Side-chain chemistry at a β-sheet surface of archease

A β-sheet surface poses an awkward chemical problem for a binder: its nonpolar side chains must be covered without stranding the polar groups between them. At this site on the bacterial protein archease, leucine, isoleucine and alanine lie among glutamates, histidines, serines and threonines, which need either water or a partner.

The target sequence is: MPFEYFEVTAEVGIRAWGSTLSEAFAEAARALFELMVDTRSVRPQKTLSLELSAESLEVLVADWLNRLILERDRTGCVFSEFHVAVTPHKQGFTLIGEICGEPLDRARHDPRIDVKAVTYNHLRVLQQPDRVQVECVLDI

The starting design, a helical minibinder of 64 residues, is: MSEEEKKILQELLDKVKNAKSHEELREIFKEFAKFVQENPEFIDPLNDPQYRAVVKALSEKSQQ

The structures and binding effects are a prediction model's estimates, presumably reasonable but never measured. Each candidate is made from, and compared with, the best design so far, called the baseline. All mutations are in the binder.

Candidate 1 carries Phe29Leu in helix 2, where the phenylalanine rests against target His83, Ile96, Gly97 and Glu98. It is predicted to bind much more weakly, and no reliable bound arrangement emerges. Leucine is still hydrophobic, but a broad ring probably covers the sheet better where glycine leaves it open.

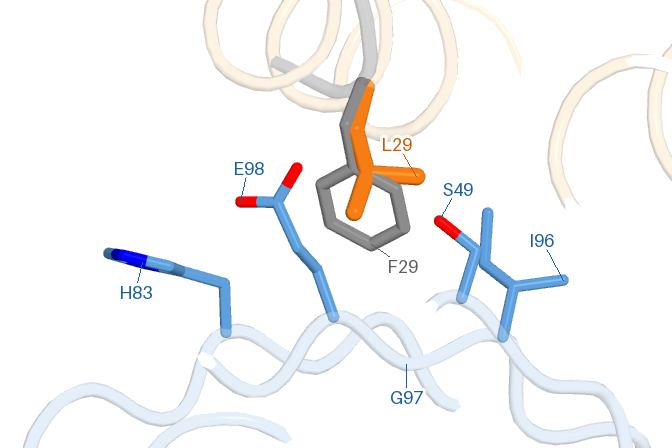
Phe29Leu overlaid on the baseline pose near target His83, Ile96, Gly97 and Glu98, with the old side chain gray, the new one orange and target residues blue. These views use one predicted model apiece and draw its polar contacts as dashes; the text follows the consensus of the predictions, so the two can differ.

Candidate 2 makes Phe32Ile one helical turn along, replacing a ring that contacts target Ile96. The predicted effect is strongly negative, leaving the binder's placement uncertain. The shorter, β-branched isoleucine may lack the ring's reach or support the helix less well.

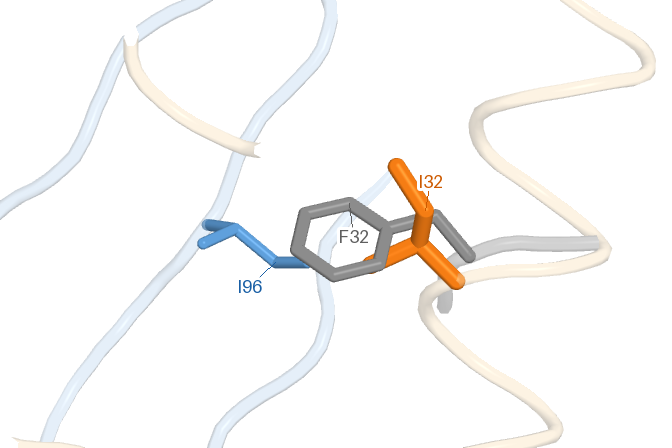
Phe32Ile beside target Ile96.

Candidate 3 combines Phe29His, Val36Leu and Tyr51His. Phe29 covers the target patch around Gly97, while Val36 in helix 2 grazes target Ala85, Thr87 and Ile96, and Tyr51 in helix 3 grazes target Glu51, Thr94 and Ile96. Much weaker binding is predicted, with no dependable contacts. Polar histidine may suit the patch poorly, although the three effects cannot be separated.

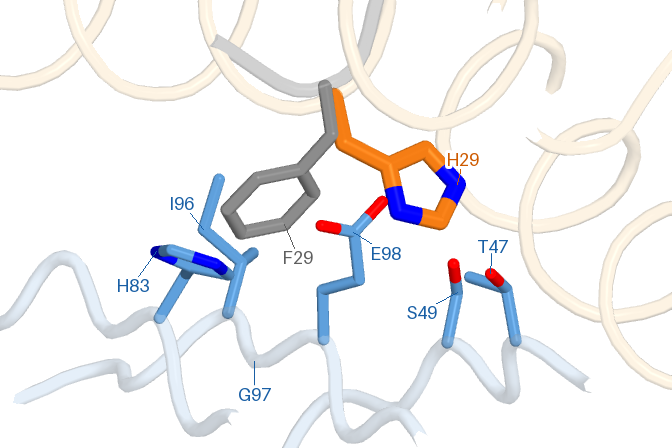
Phe29His overlaid on the baseline pose near target His83, Ile96 and Glu98.

Candidate 4 pairs Phe29Arg, over the same patch, with Ser59Tyr, at a helix 3 serine that just reaches target Ser49. It is predicted to bind far more weakly and has no clear docking position. Putting a flexible, charged chain in place of the ring is a plausible cause, though the tyrosine's bulk could contribute.

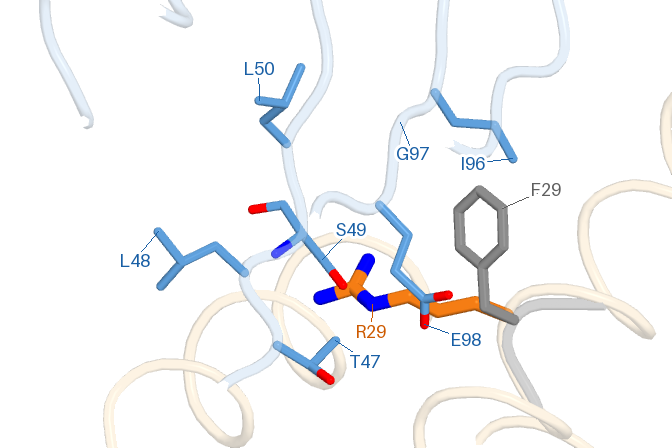
Phe29Arg overlaid on the baseline pose near target Ser49, Ile96 and Glu98.

Candidate 5 introduces Val36Ile and Tyr51Lys at two positions in light contact with target Ile96 and its neighbours. The predicted effect is large and negative, and the complex is unresolved. Even a lightly touching residue may matter, perhaps by supporting the binder's fold, but neither mutation is isolated.

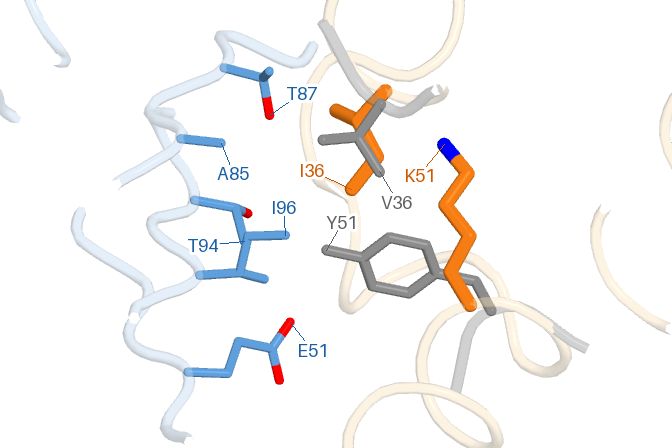
Val36Ile and Tyr51Lys overlaid on the baseline pose near target Glu51, Thr87 and Ile96.

Candidate 6 has Val55Ile in helix 3, where valine lies against target Glu51. Binding is predicted to be weaker. The new contacts are uncertain, but since isoleucine adds just one carbon, space here may be tight.

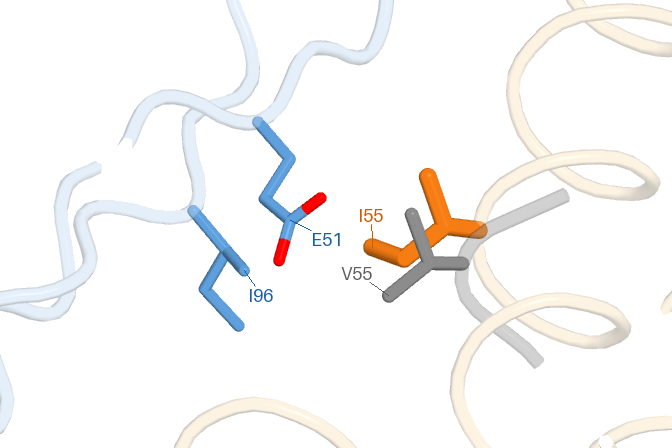
Val55Ile beside target Glu51 and Ile96.

Candidate 7 brings together Phe32Met, Ala33Leu and Leu58Val. Phe32 meets target Ile96, Ala33 brushes target Ala85 and Ile96, and Leu58 in helix 3 brushes target Ser49. The design is predicted to bind much more weakly, without a settled orientation. This fits a need for the ring at binder position 32, though the other mutations may share responsibility.

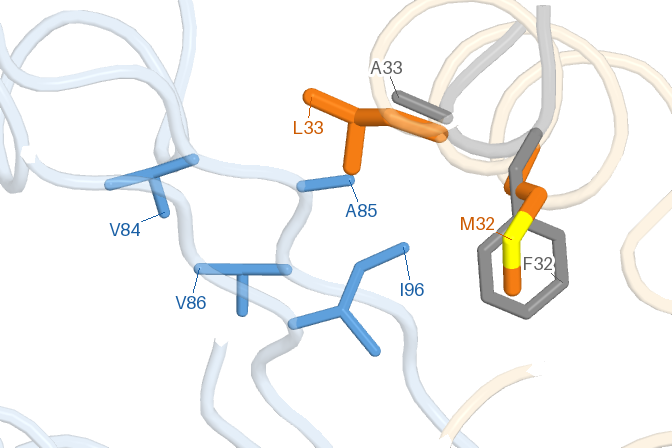
Ala33Leu and Phe32Met overlaid on the baseline pose near target Ala85 and Ile96.

Candidate 8 reverses a charge in helix 2 with Arg26Glu. The arginine forms a salt bridge with target Glu81 and leans on target Thr47, Glu98 and Cys100. Predicted binding is essentially unchanged, and the baseline keeps arginine. The glutamate still touches target Glu98 and Cys100, but loses the bridge and sits near the negative charges of Glu81 and Glu98. The contacts do not explain this tolerance; water may screen the charges.

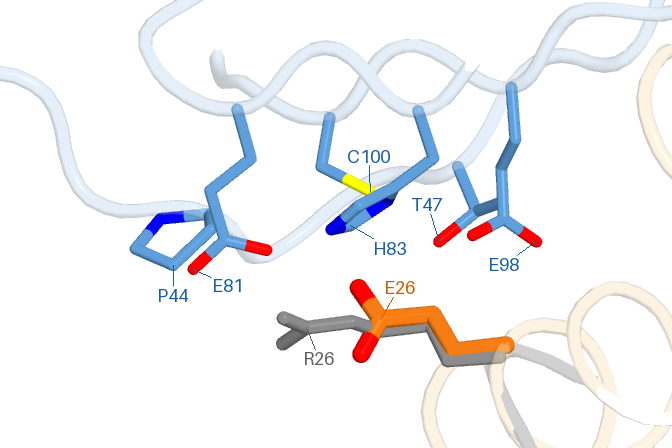
Arg26Glu beside target Thr47, Glu81, Glu98 and Cys100.

Candidate 9 contains His22Ser and Leu58Lys. His22 in helix 2 rests on target Gln45, and Leu58 skims target Ser49. A strongly negative effect is predicted, with no trustworthy interface. Serine may be too short to keep the histidine's contact, or lysine may disturb nonpolar packing around helix 3.

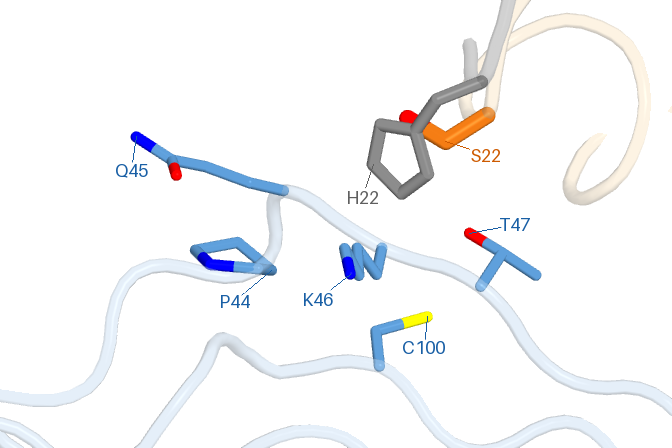
His22Ser overlaid on the baseline pose near target Pro44, Gln45 and Thr47.

Candidate 10 makes Ala33Val in helix 2, enlarging a methyl group that lightly meets target Ala85 and Ile96. It is predicted to bind more weakly and cannot be placed with confidence. Valine may crowd the sheet, and it also favors helices less than alanine does.

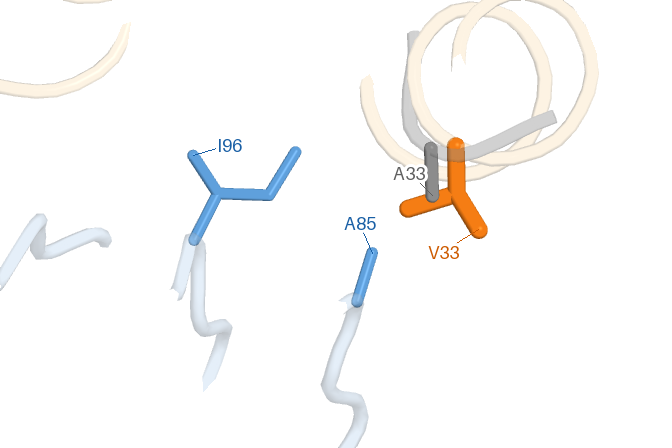
Ala33Val beside target Ala85 and Ile96.

Candidate 11 combines Phe29Ile, Leu46Met and Tyr51Phe, altering the ring over target Gly97, a loop leucine against target His89, and the tyrosine near target Glu51. Predicted binding is far weaker, and the bound geometry is undefined. Losing Phe29 is a likely contributor, given candidate 1, but removing the tyrosine's hydroxyl or changing the loop could also matter.

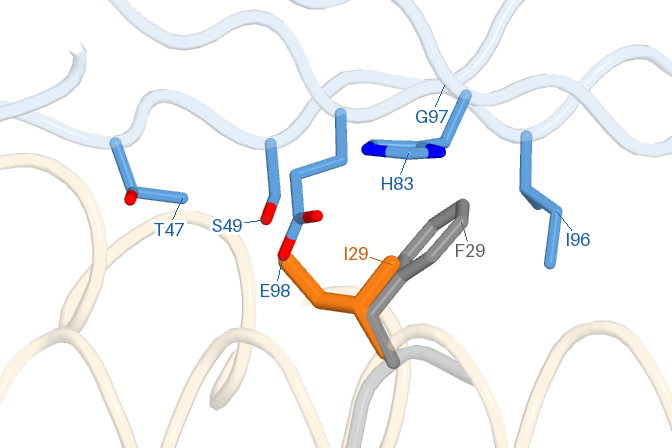
Phe29Ile overlaid on the baseline pose near target His83, Ile96 and Gly97.

Candidate 12 carries Ala33Ile, at the alanine facing target Ala85 and Ile96. The predicted effect is negative, with no reliable view of the new contacts. Together with the valine and leucine candidates, this suggests that only a small residue fits here.

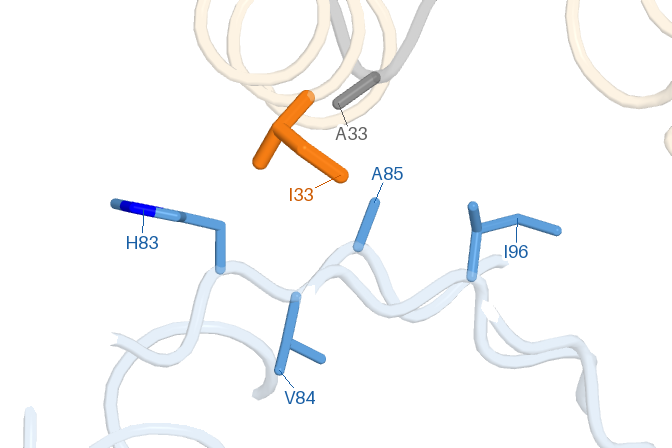
Ala33Ile beside target His83, Val84, Ala85 and Ile96.

Candidate 13 joins Phe29Val, over target Gly97, with Gln37His and Ser62Lys. Gln37 in helix 2 hydrogen-bonds to target Ser22 and touches Ala85; Ser62 in helix 3 touches target Leu48 and hydrogen-bonds to the Ser49 backbone. The candidate is predicted to bind much more weakly, and no convincing complex forms. The lost ring, disrupted hydrogen bonds or both could be responsible.

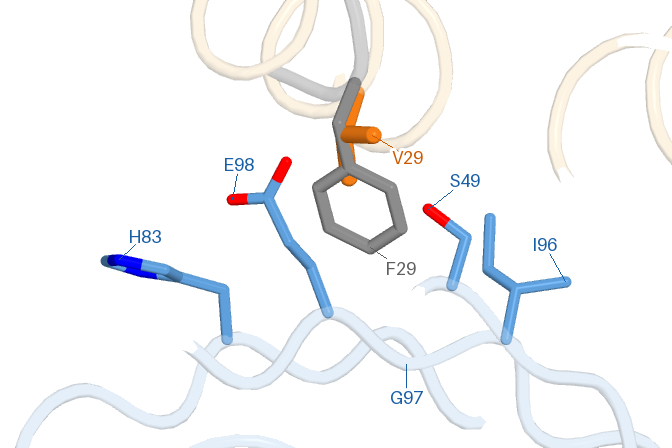
Phe29Val overlaid on the baseline pose near target His83, Ile96 and Glu98.

Candidate 14 introduces Val16Ala in helix 1, at a residue with no persistent target contact. It is predicted to bind more tightly and becomes the baseline. Alanine makes no lasting contact either, so the interface offers no explanation. It may favor the helix or adjust packing within the binder.

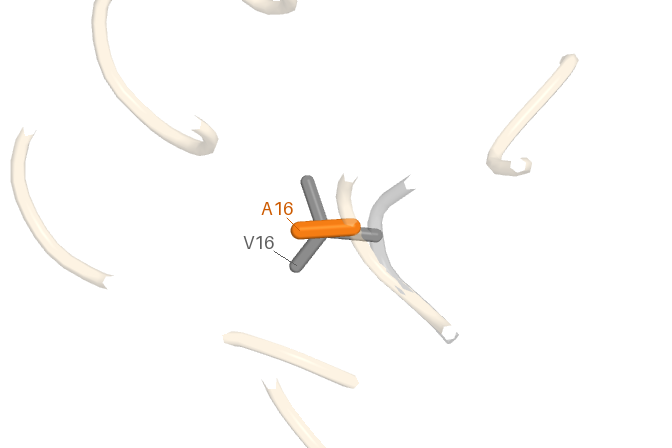
Val16Ala, with no target residue close enough to be drawn.

Candidate 15 adds the loop mutations Phe42Asp and Leu46Lys. Phe42 has no consistent target partner, whereas Leu46 lies against target His89. The predicted effect is positive, and both mutations join Val16Ala in the baseline. Neither new residue steadily touches the target, but contacts shift elsewhere. The backbone of binder Pro40 now hydrogen-bonds to target His89, and binder Tyr51 to target Glu51. Binder Arg26 trades packing against target Thr47 and Cys100 for a salt bridge with Glu98. A more polar loop may suit the solvent and let the binder settle differently, though neither mutation can be credited alone.

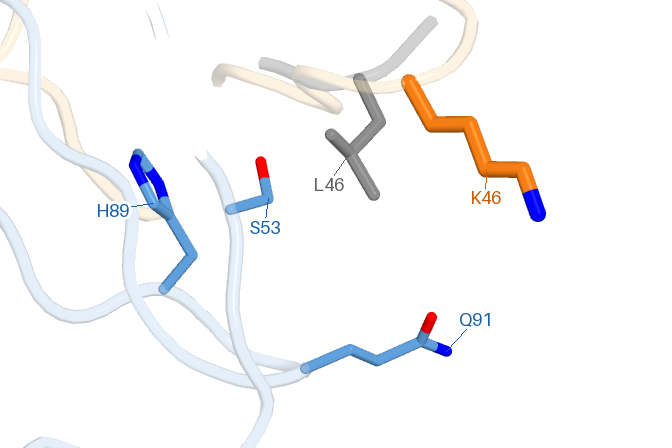
Leu46Lys near target Ser53, His89 and Gln91.

Candidate 16 combines Gln37Glu, Lys56Ala and Ser59Ile. In this baseline, Gln37 touches target Ala85 and hydrogen-bonds to target Ser22 and the Val86 backbone. In helix 3, Lys56 has no regular target contact and Ser59 grazes target Ser49. Tighter binding is predicted, and all three mutations are kept. Binder Ile59 now nestles against target Ser49 and Leu50, while Glu37 retains the glutamine's contacts except the backbone bond. Binder His22 gains a hydrogen bond to the backbone of target Pro44 and leaves target Lys46. Binder Arg26 regains target Cys100 but loses its bridge to Glu98, and binder Pro40 loses its bond to target His89. The isoleucine's added nonpolar contact is a plausible source of the gain, but its effect is not isolated.

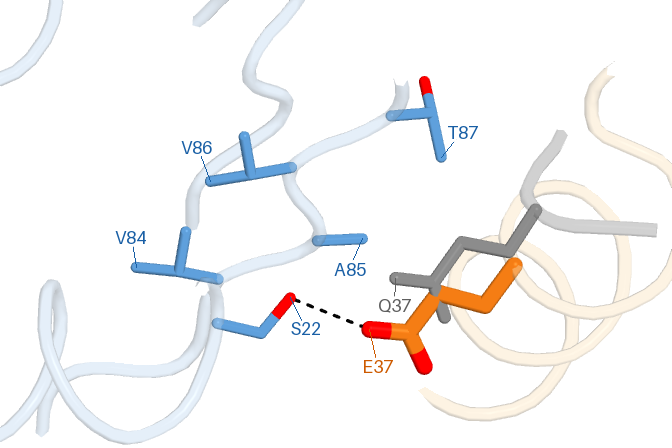
Gln37Glu beside target Ser22, Ala85 and Val86.

Candidate 16 is the best design overall, carrying Val16Ala, Gln37Glu, Phe42Asp, Leu46Lys, Lys56Ala and Ser59Ile. It is predicted to bind much more tightly than the starting design, and its interface is modelled with confidence.

Its sequence is: MSEEEKKILQELLDKAKNAKSHEELREIFKEFAKFVEENPEDIDPKNDPQYRAVVAALIEKSQQ

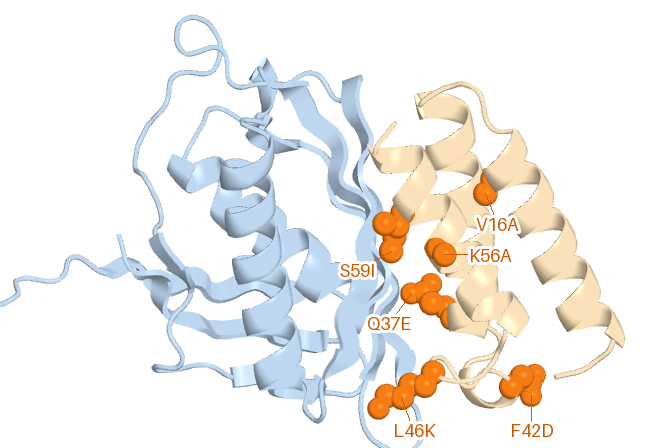
The final complex, with the target pale blue, the binder pale orange and side chains that differ from the start as orange spheres.

For this target, the predictions favor an aromatic centre, with binder Phe29 spread over target His83, Ile96, Gly97 and Glu98, and binder Phe32 and Val36 also meeting Ile96. Polar side chains surround it in the best model: binder His22 bonds to target Pro44 and Thr47, Glu37 to target Ser22, Tyr51 and Arg52 to target Glu51, and Ser62 to the backbone of target Ser49. The salt bridge from binder Arg26 appears dispensable.

Within the binder, the predictions also favor alanine at 16, the charged loop pair Asp42 and Lys46, and nonpolar Ile59 in combination with Glu37 and Ala56. They argue against exchanging either central phenylalanine for an aliphatic residue, and against enlarging Ala33 or Val55, where fit seems to matter more than added hydrophobic bulk.